# Fitting a nanobody to an SMI1/KNR4 family protein

How does a binder cover greasy side chains while satisfying the charges beside them? This site on an SMI1/KNR4 family protein from Comamonadaceae poses that problem: hydrophobic L58, L62, L70 and V71 sit among serines, positive R55 and negative E68.

The target sequence: MPFDVDDRFIDAAESDLQTRFPSTYRAAMRKRNGGAVSTPDDDWEIHPVADSSDRKRLARTLSSVVSETLVARDWPGFPQGAVAIANNGAGDLLVFMPKGEDLGAEVFAWRHDSQELDQIAADFSALS

The starting binder, a 116-residue nanobody: EVQLQASGGGLVQAGGSLRLSCAASRSISSNTITGWYRQAPGKQRELVASIFNDGESNYPDSVKGRFAISRDNAENTVYLQMNSLKPEDTAVYYCNTLGGDLRYFWGQGTQVTVSS

The predicted pose of the binder on its target:
Amino acid sequence: MPFDVDDRFIDAAESDLQTRFPSTYRAAMRKRNGGAVSTPDDDWEIHPVADSSDRKRLARTLSSVVSETLVARDWPGFPQGAVAIANNGAGDLLVFMPKGEDLGAEVFAWRHDSQELDQIAADFSALS
Amino acid sequence: EVQLQASGGGLVQAGGSLRLSCAASRSISSNTITGWYRQAPGKQRELVASIFNDGESNYPDSVKGRFAISRDNAENTVYLQMNSLKPEDTAVYYCNTLGGDLRYFWGQGTQVTVSS
Repeated sequence: MPFDVDDRFIDAAESDLQTRFPSTYRAAMRKRNGGAVSTPDDDWEIHPVADSSDRKRLARTLSSVVSETLVARDWPGFPQGAVAIANNGAGDLLVFMPKGEDLGAEVFAWRHDSQELDQIAADFSALS
Repeated sequence: EVQLQASGGGLVQAGGSLRLSCAASRSISSNTITGWYRQAPGKQRELVASIFNDGESNYPDSVKGRFAISRDNAENTVYLQMNSLKPEDTAVYYCNTLGGDLRYFWGQGTQVTVSS
């Protein structure tokens, strides 16, 4: 069961990524920082927001949404400005796409091998 | 920003040992955790060891008793000693560090291949 996370760490992740998360994602991550979600075709492991408030939280959030996004941004064909919020363990990512200075609320699946990008949800809350 | 370089991989027979190194470009201090991860083709990245700046370490059951993580603060390096290697340990191994005011990259991984 993932821990909660304080807003200050979500704010820090936004600062590191130079963007703003959708409100439904922020609300969900505050209560459950990580875990798994399912879509009709796949299961996804949610990248947590880094939380340095104590040792257990730091250890559990070592592979954070920020670190996973920065790694993914070096991959060929990864969409510019996208934020990688989940993986399926097979190279595919769930992403938010940029919308102006912020991120759009829609959730897309990006396939690493084909570089296809498909909207799979209207927002993050539709995945729980 | 700290650059991390993983090295020490190679080909080894089952039952053998390897020592991996994760060298940081500058000193890592206070409230940090360094982790070793591995990723095999078609599988998600898995944490296999972590160590805090004071030396406290943790392992998942899959490698507990076989892997040992350690740090050398004078060399800015974290090591992963892998013993009793099995074919299922075959993967690219990566290191990452989190904490403090430092932003960290996953460096290039190092390939470990364990033959039967």

Numbering runs sequentially along each chain, not by an antibody scheme. Each variant is compared with the parent sequence, the best design so far. All structures and binding effects here are computed estimates that only experiments could confirm.

## D to W at position 54

Q: Is binding gained or reduced with D to W at position 54?

A: Sharply reduced, the prediction says. The binder's D54, in CDR2, forms a salt bridge with target R55. Tryptophan removes the charge and adds bulk, either of which could explain why the variant finds no reliable pose. D54 stays.

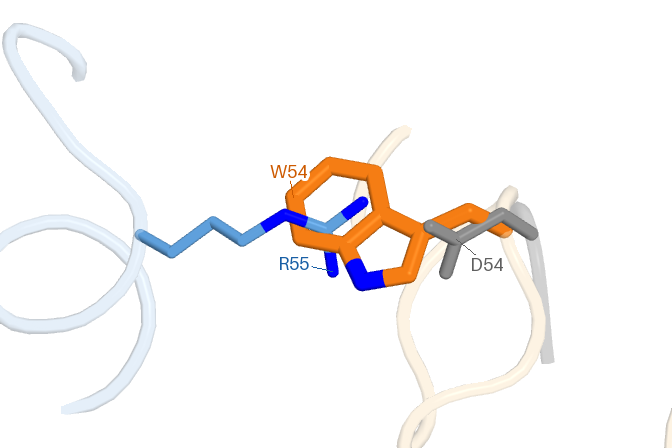
D to W at position 54 near target R55, overlaid on the parent's pose, with the old side chain gray, the new one orange and target residues blue. Here and below, any dashes link polar atoms that lie close in one sampled model; a bond that most other predictions lack is treated as absent in the text.

## R to M at position 103

Q: How does R to M at position 103 alter the way the binder recognises the target?

A: Predicted recognition is essentially unchanged. R103, in CDR3, only grazes target D16, and methionine makes no lasting contact, so the positive charge seems to contribute little here. The parent sequence stands.

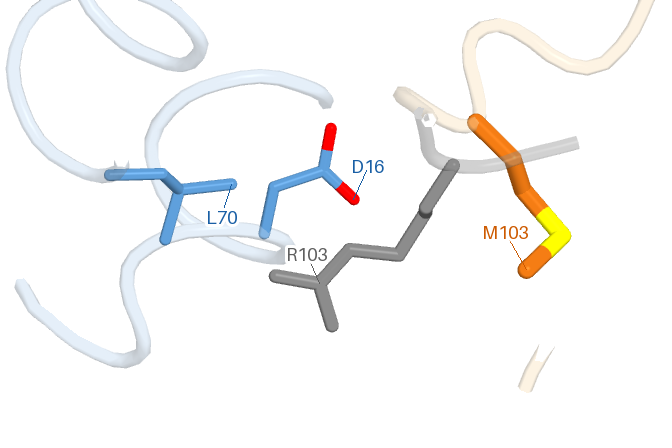
R to M at position 103, with target D16 and L70.

## R to E at position 103

Q: What does R to E at position 103 do to complex formation?

A: It is predicted to leave it about the same. Glutamate also lacks a steady target contact, suggesting that this position is exposed enough to tolerate a reversed charge. The edit is not kept.

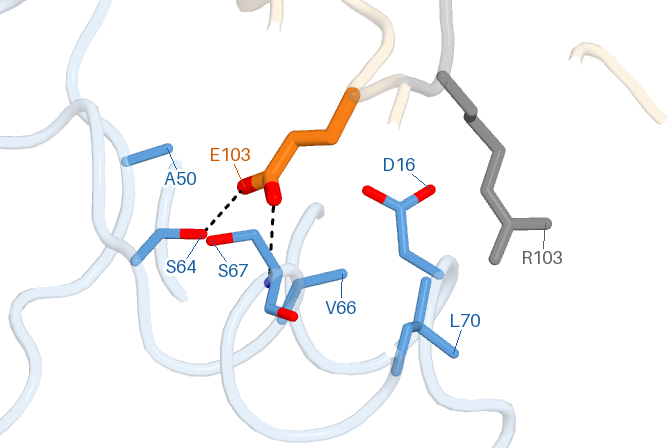
R to E at position 103, with target residues including D16, S64 and S67.

## G to D at position 99

Q: How does G to D at position 99 look for binding?

A: Unremarkable, with predicted binding about level. G99, in CDR3, brushes target L58, while aspartate holds no contact. Binder Y104 gains a hydrogen bond to target S64 as binder N96 loses one to target L62, perhaps an even trade. G99 stays.

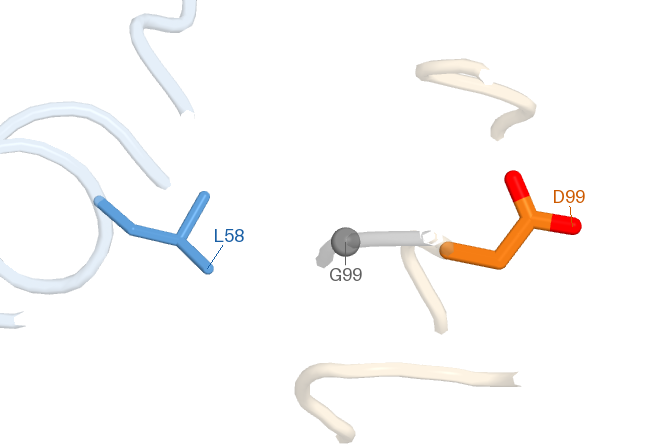
G to D at position 99, with target L58.

## F to W at position 52, N to L at position 53

Q: Do F to W at position 52 and N to L at position 53 weaken binding?

A: Yes, severely in the prediction, and no dependable pose emerges. In the parent's CDR2, F52 rests against target R55 and A59, and N53 skims R55. A larger ring may not fit, or leucine may disturb the loop; the pair cannot tell us which. Both are dropped.

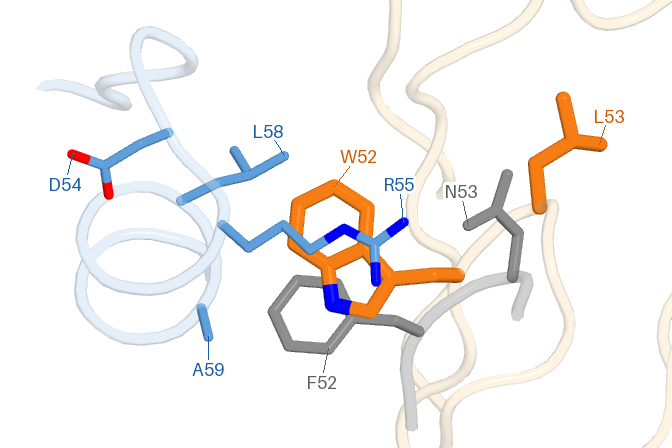
F to W at position 52 and N to L at position 53, with target D54, R55, L58 and A59.

## T to S at position 32, E to D at position 56

Q: Is binding gained or reduced with T to S at position 32 and E to D at position 56?

A: Gained, according to the prediction. Both side chains shrink by one carbon. Position 32, in CDR1, still grazes target L58, and position 56, in CDR2, keeps its salt bridge with target R55. The contacts don't explain the gain, and neither edit can claim it alone. Both enter the parent sequence.

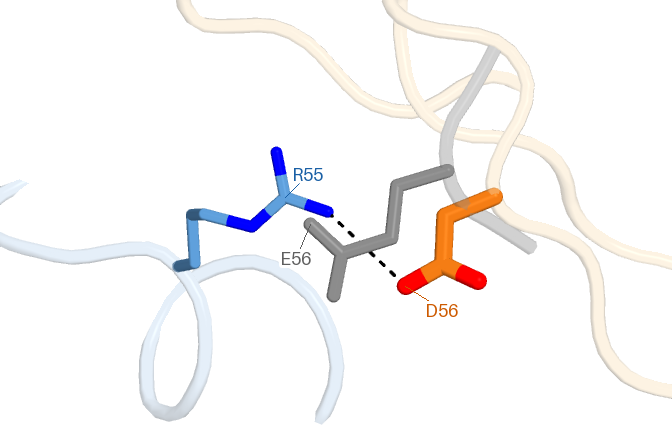
E to D at position 56, with target R55.

## N to L at position 96

Q: How does N to L at position 96 alter recognition of the target?

A: Predicted recognition improves greatly. At the base of CDR3, asparagine's hydrogen bond to the target L62 backbone gives way to leucine lying against target S67. The binder's framework also engages further: R45 hydrogen-bonds to S67 and presses on E68, and Y94 meets V71.

Some contacts go, including a salt bridge that binder R103 makes with target D16 in this parent. A nonpolar residue at 96 plausibly lets the framework settle more snugly. L96 is carried forward.

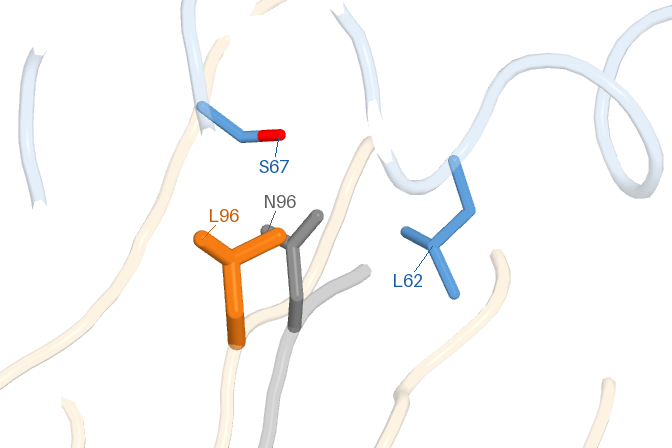
N to L at position 96, with target L62 and S67.

## G to R at position 100

Q: What does G to R at position 100 do to complex formation?

A: Complex formation is predicted to be strongly disfavoured. The backbone of G100, in CDR3, hydrogen-bonds to target S52, which arginine hardly reaches. Framework hydrogen bonds to target S67, E68 and H112 also vanish. The loop may need glycine's small size or backbone freedom, and G100 stays.

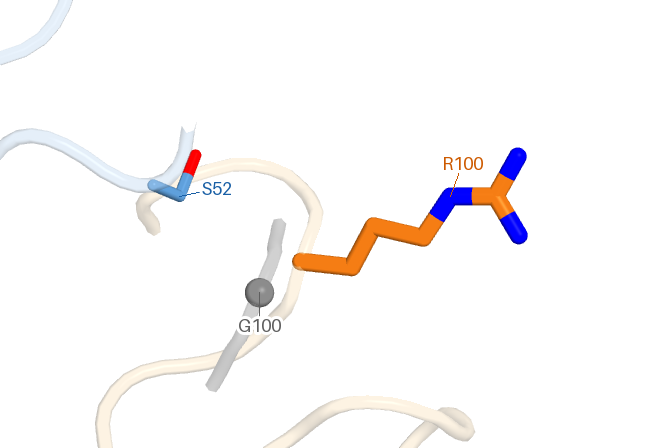
G to R at position 100, with target S52.

## G to D at position 99, Y to L at position 104

Q: How do G to D at position 99 and Y to L at position 104 look for binding?

A: Poor; predicted binding deteriorates badly. Y104, in CDR3, hydrogen-bonds to target S64 and lies against V66 and S67. Leucine, lacking the ring and hydroxyl, keeps only S67. Binder D99 just brushes target S52. Its earlier neutrality casts suspicion on position 104, though that was in a different parent. Neither edit is kept.

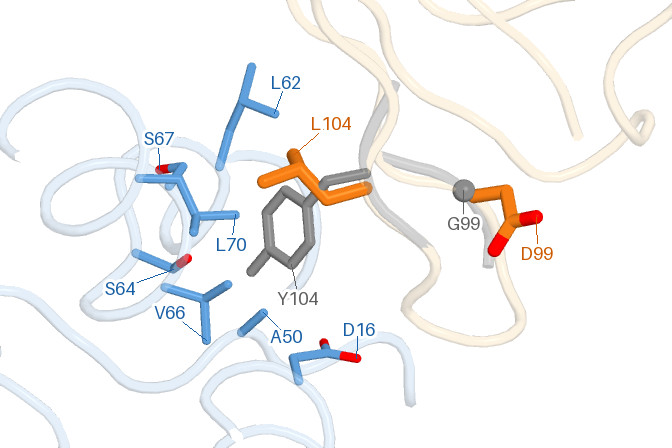
Y to L at position 104 and G to D at position 99, with target residues including S64, V66 and S67.

## S to P at position 29

Q: Does S to P at position 29 weaken binding?

A: No, it is predicted to strengthen it. Neither residue at this CDR1 position makes steady contact with the target, so the contacts offer no explanation. Proline restricts the backbone and might steady the loop. P29 joins the parent sequence.

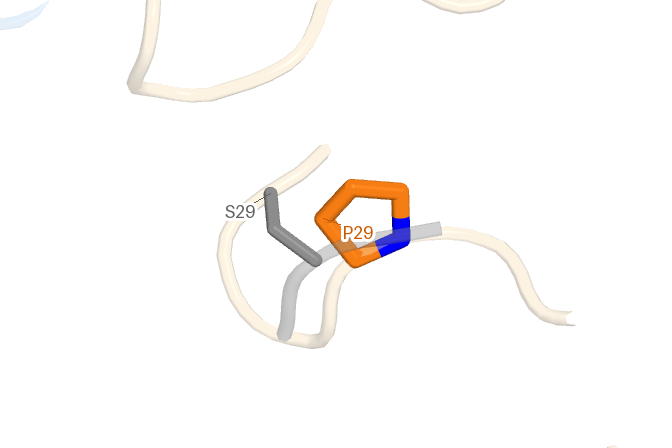
S to P at position 29, with no target residue close enough to draw.

## L to V at position 102

Q: Is binding gained or reduced with L to V at position 102?

A: Heavily reduced in the prediction. L102, in CDR3, nestles against target F9, A50 and S52. The shorter valine loses S52, and binder R45 loses its packing against target S67 and E68. Despite new contacts elsewhere, leucine's reach appears to matter. L102 stays.

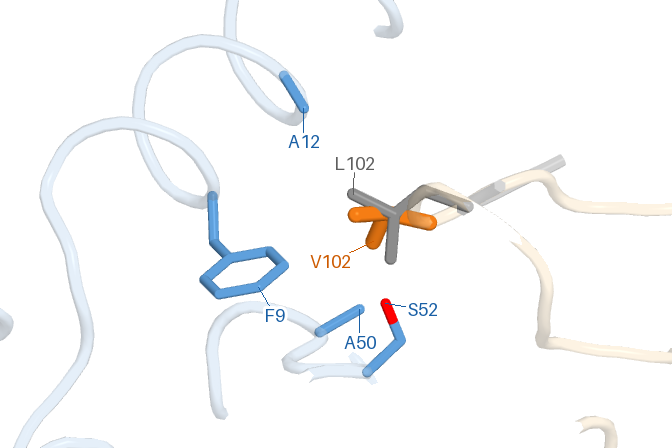
L to V at position 102, with target F9, A12, A50 and S52.

## G to F at position 35, L to D at position 96

Q: How do G to F at position 35 and L to D at position 96 alter recognition?

A: Predicted recognition worsens greatly. Phenylalanine, in CDR1, packs against target L62, which glycine only skims. Aspartate loses the light contacts that L96 makes with target L62 and S67 in this parent. A partly buried charge could be costly, as could crowding by the ring. Both edits are dropped.

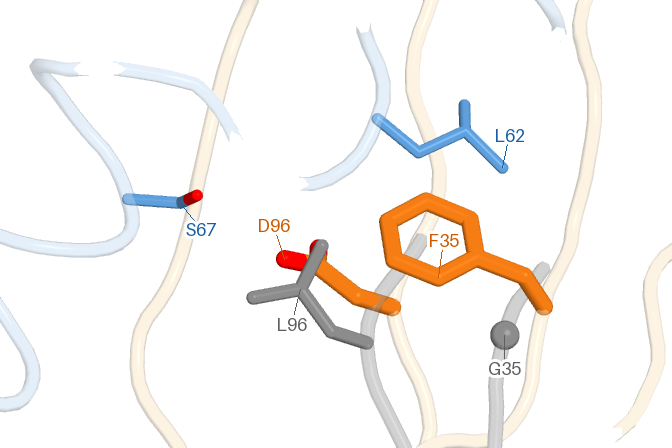
G to F at position 35 and L to D at position 96, with target L62 and S67.

## G to D at position 99

Q: What does G to D at position 99 do to complex formation in the current parent?

A: It is predicted to make little difference. Both residues merely graze target L58. G99 stays, but this result isolates one half of the earlier 99/104 pair, pointing more firmly to the loss of Y104 as its problem.

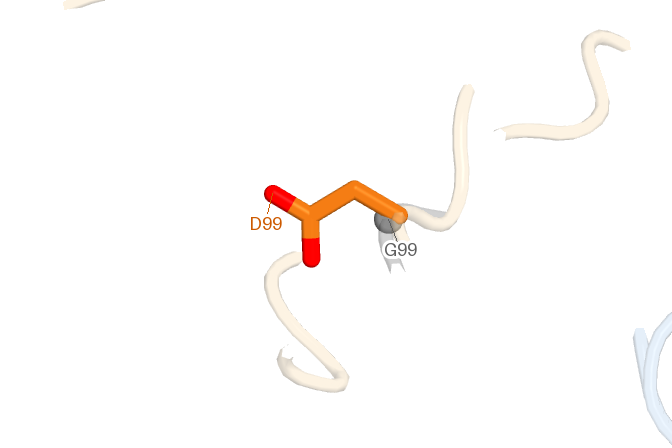
G to D at position 99, with no target residue close enough to draw.

## G to Y at position 99, Y to M at position 104

Q: How do G to Y at position 99 and Y to M at position 104 look for binding?

A: Very poor in the prediction, with no trustworthy pose. Methionine cannot reproduce tyrosine's hydrogen bond to target S64, but a bulky ring at 99, near target L58, could also be responsible. The parent sequence stands.

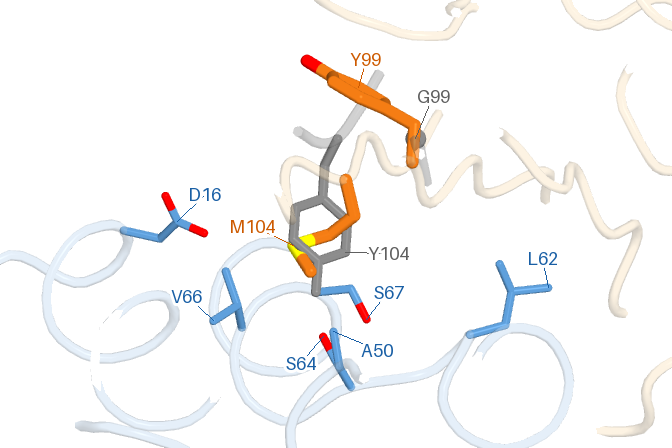
Y to M at position 104 and G to Y at position 99, with target residues including S64, V66 and S67.

## L to N at position 96

Q: Does L to N at position 96 weaken binding?

A: Yes, predicted binding falls steeply. Both residues touch target L62 and S67 only lightly, yet with asparagine, binder G42, Q44 and R45 lose their hydrogen bonds to target H112, E68 and S67, respectively. This reversal supports the idea that leucine helps seat the framework. L96 stays.

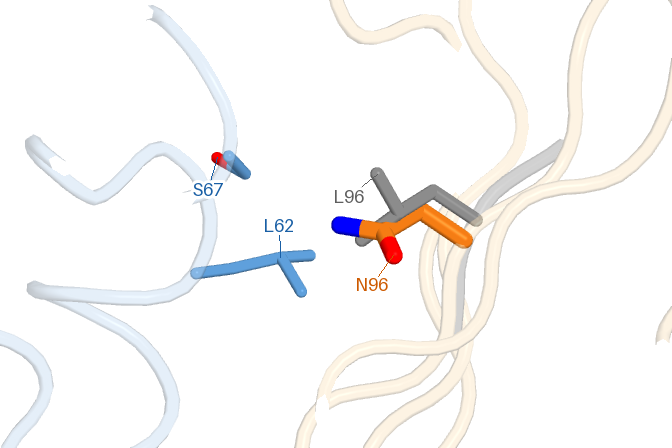
L to N at position 96, with target L62 and S67.

## What this target wants

The best design carries S to P at position 29, T to S at position 32, E to D at position 56 and N to L at position 96. Its modelled interface is confident, and its predicted binding is far better than at the start.

Its sequence: EVQLQASGGGLVQAGGSLRLSCAASRSIPSNSITGWYRQAPGKQRELVASIFNDGDSNYPDSVKGRFAISRDNAENTVYLQMNSLKPEDTAVYYCLTLGGDLRYFWGQGTQVTVSS

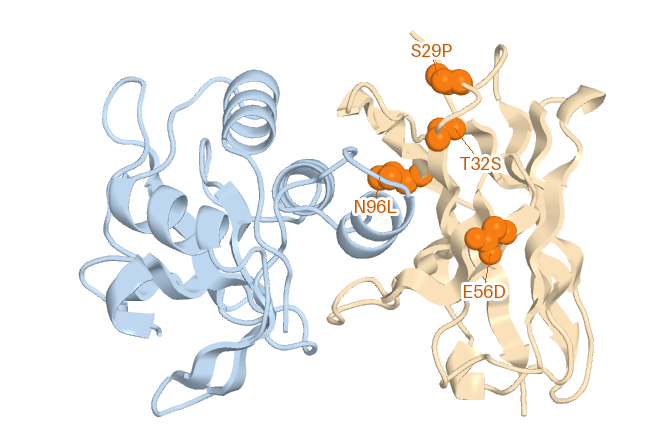
The whole final complex, with the target pale blue, the binder pale orange and side chains that differ from the start as orange spheres.

The predictions favour acidic binder residues at 54 and 56 around target R55, with F52 alongside. Hydrophobic I33, L47 and L98 cover the target patch around L62, while binder Q44 and R45 supply polar partners for target E68, although these five positions go unedited.

In CDR3, the predictions favour leucine at 96, glycine at 100, leucine at 102 to reach target F9, A50 and S52, and tyrosine at 104 beside target S64, V66 and S67. Outside the interface, they favour proline at 29. Position 103 tolerates methionine or glutamate in the starting design, and position 99 tolerates aspartate.

They argue against tryptophan at 54, a polar residue at 96, arginine at 100, shortening L102 and replacing Y104. Bulkier residues at 35, 52, 53 and 99 appear only in unfavourable pairs, so their individual effects remain uncertain.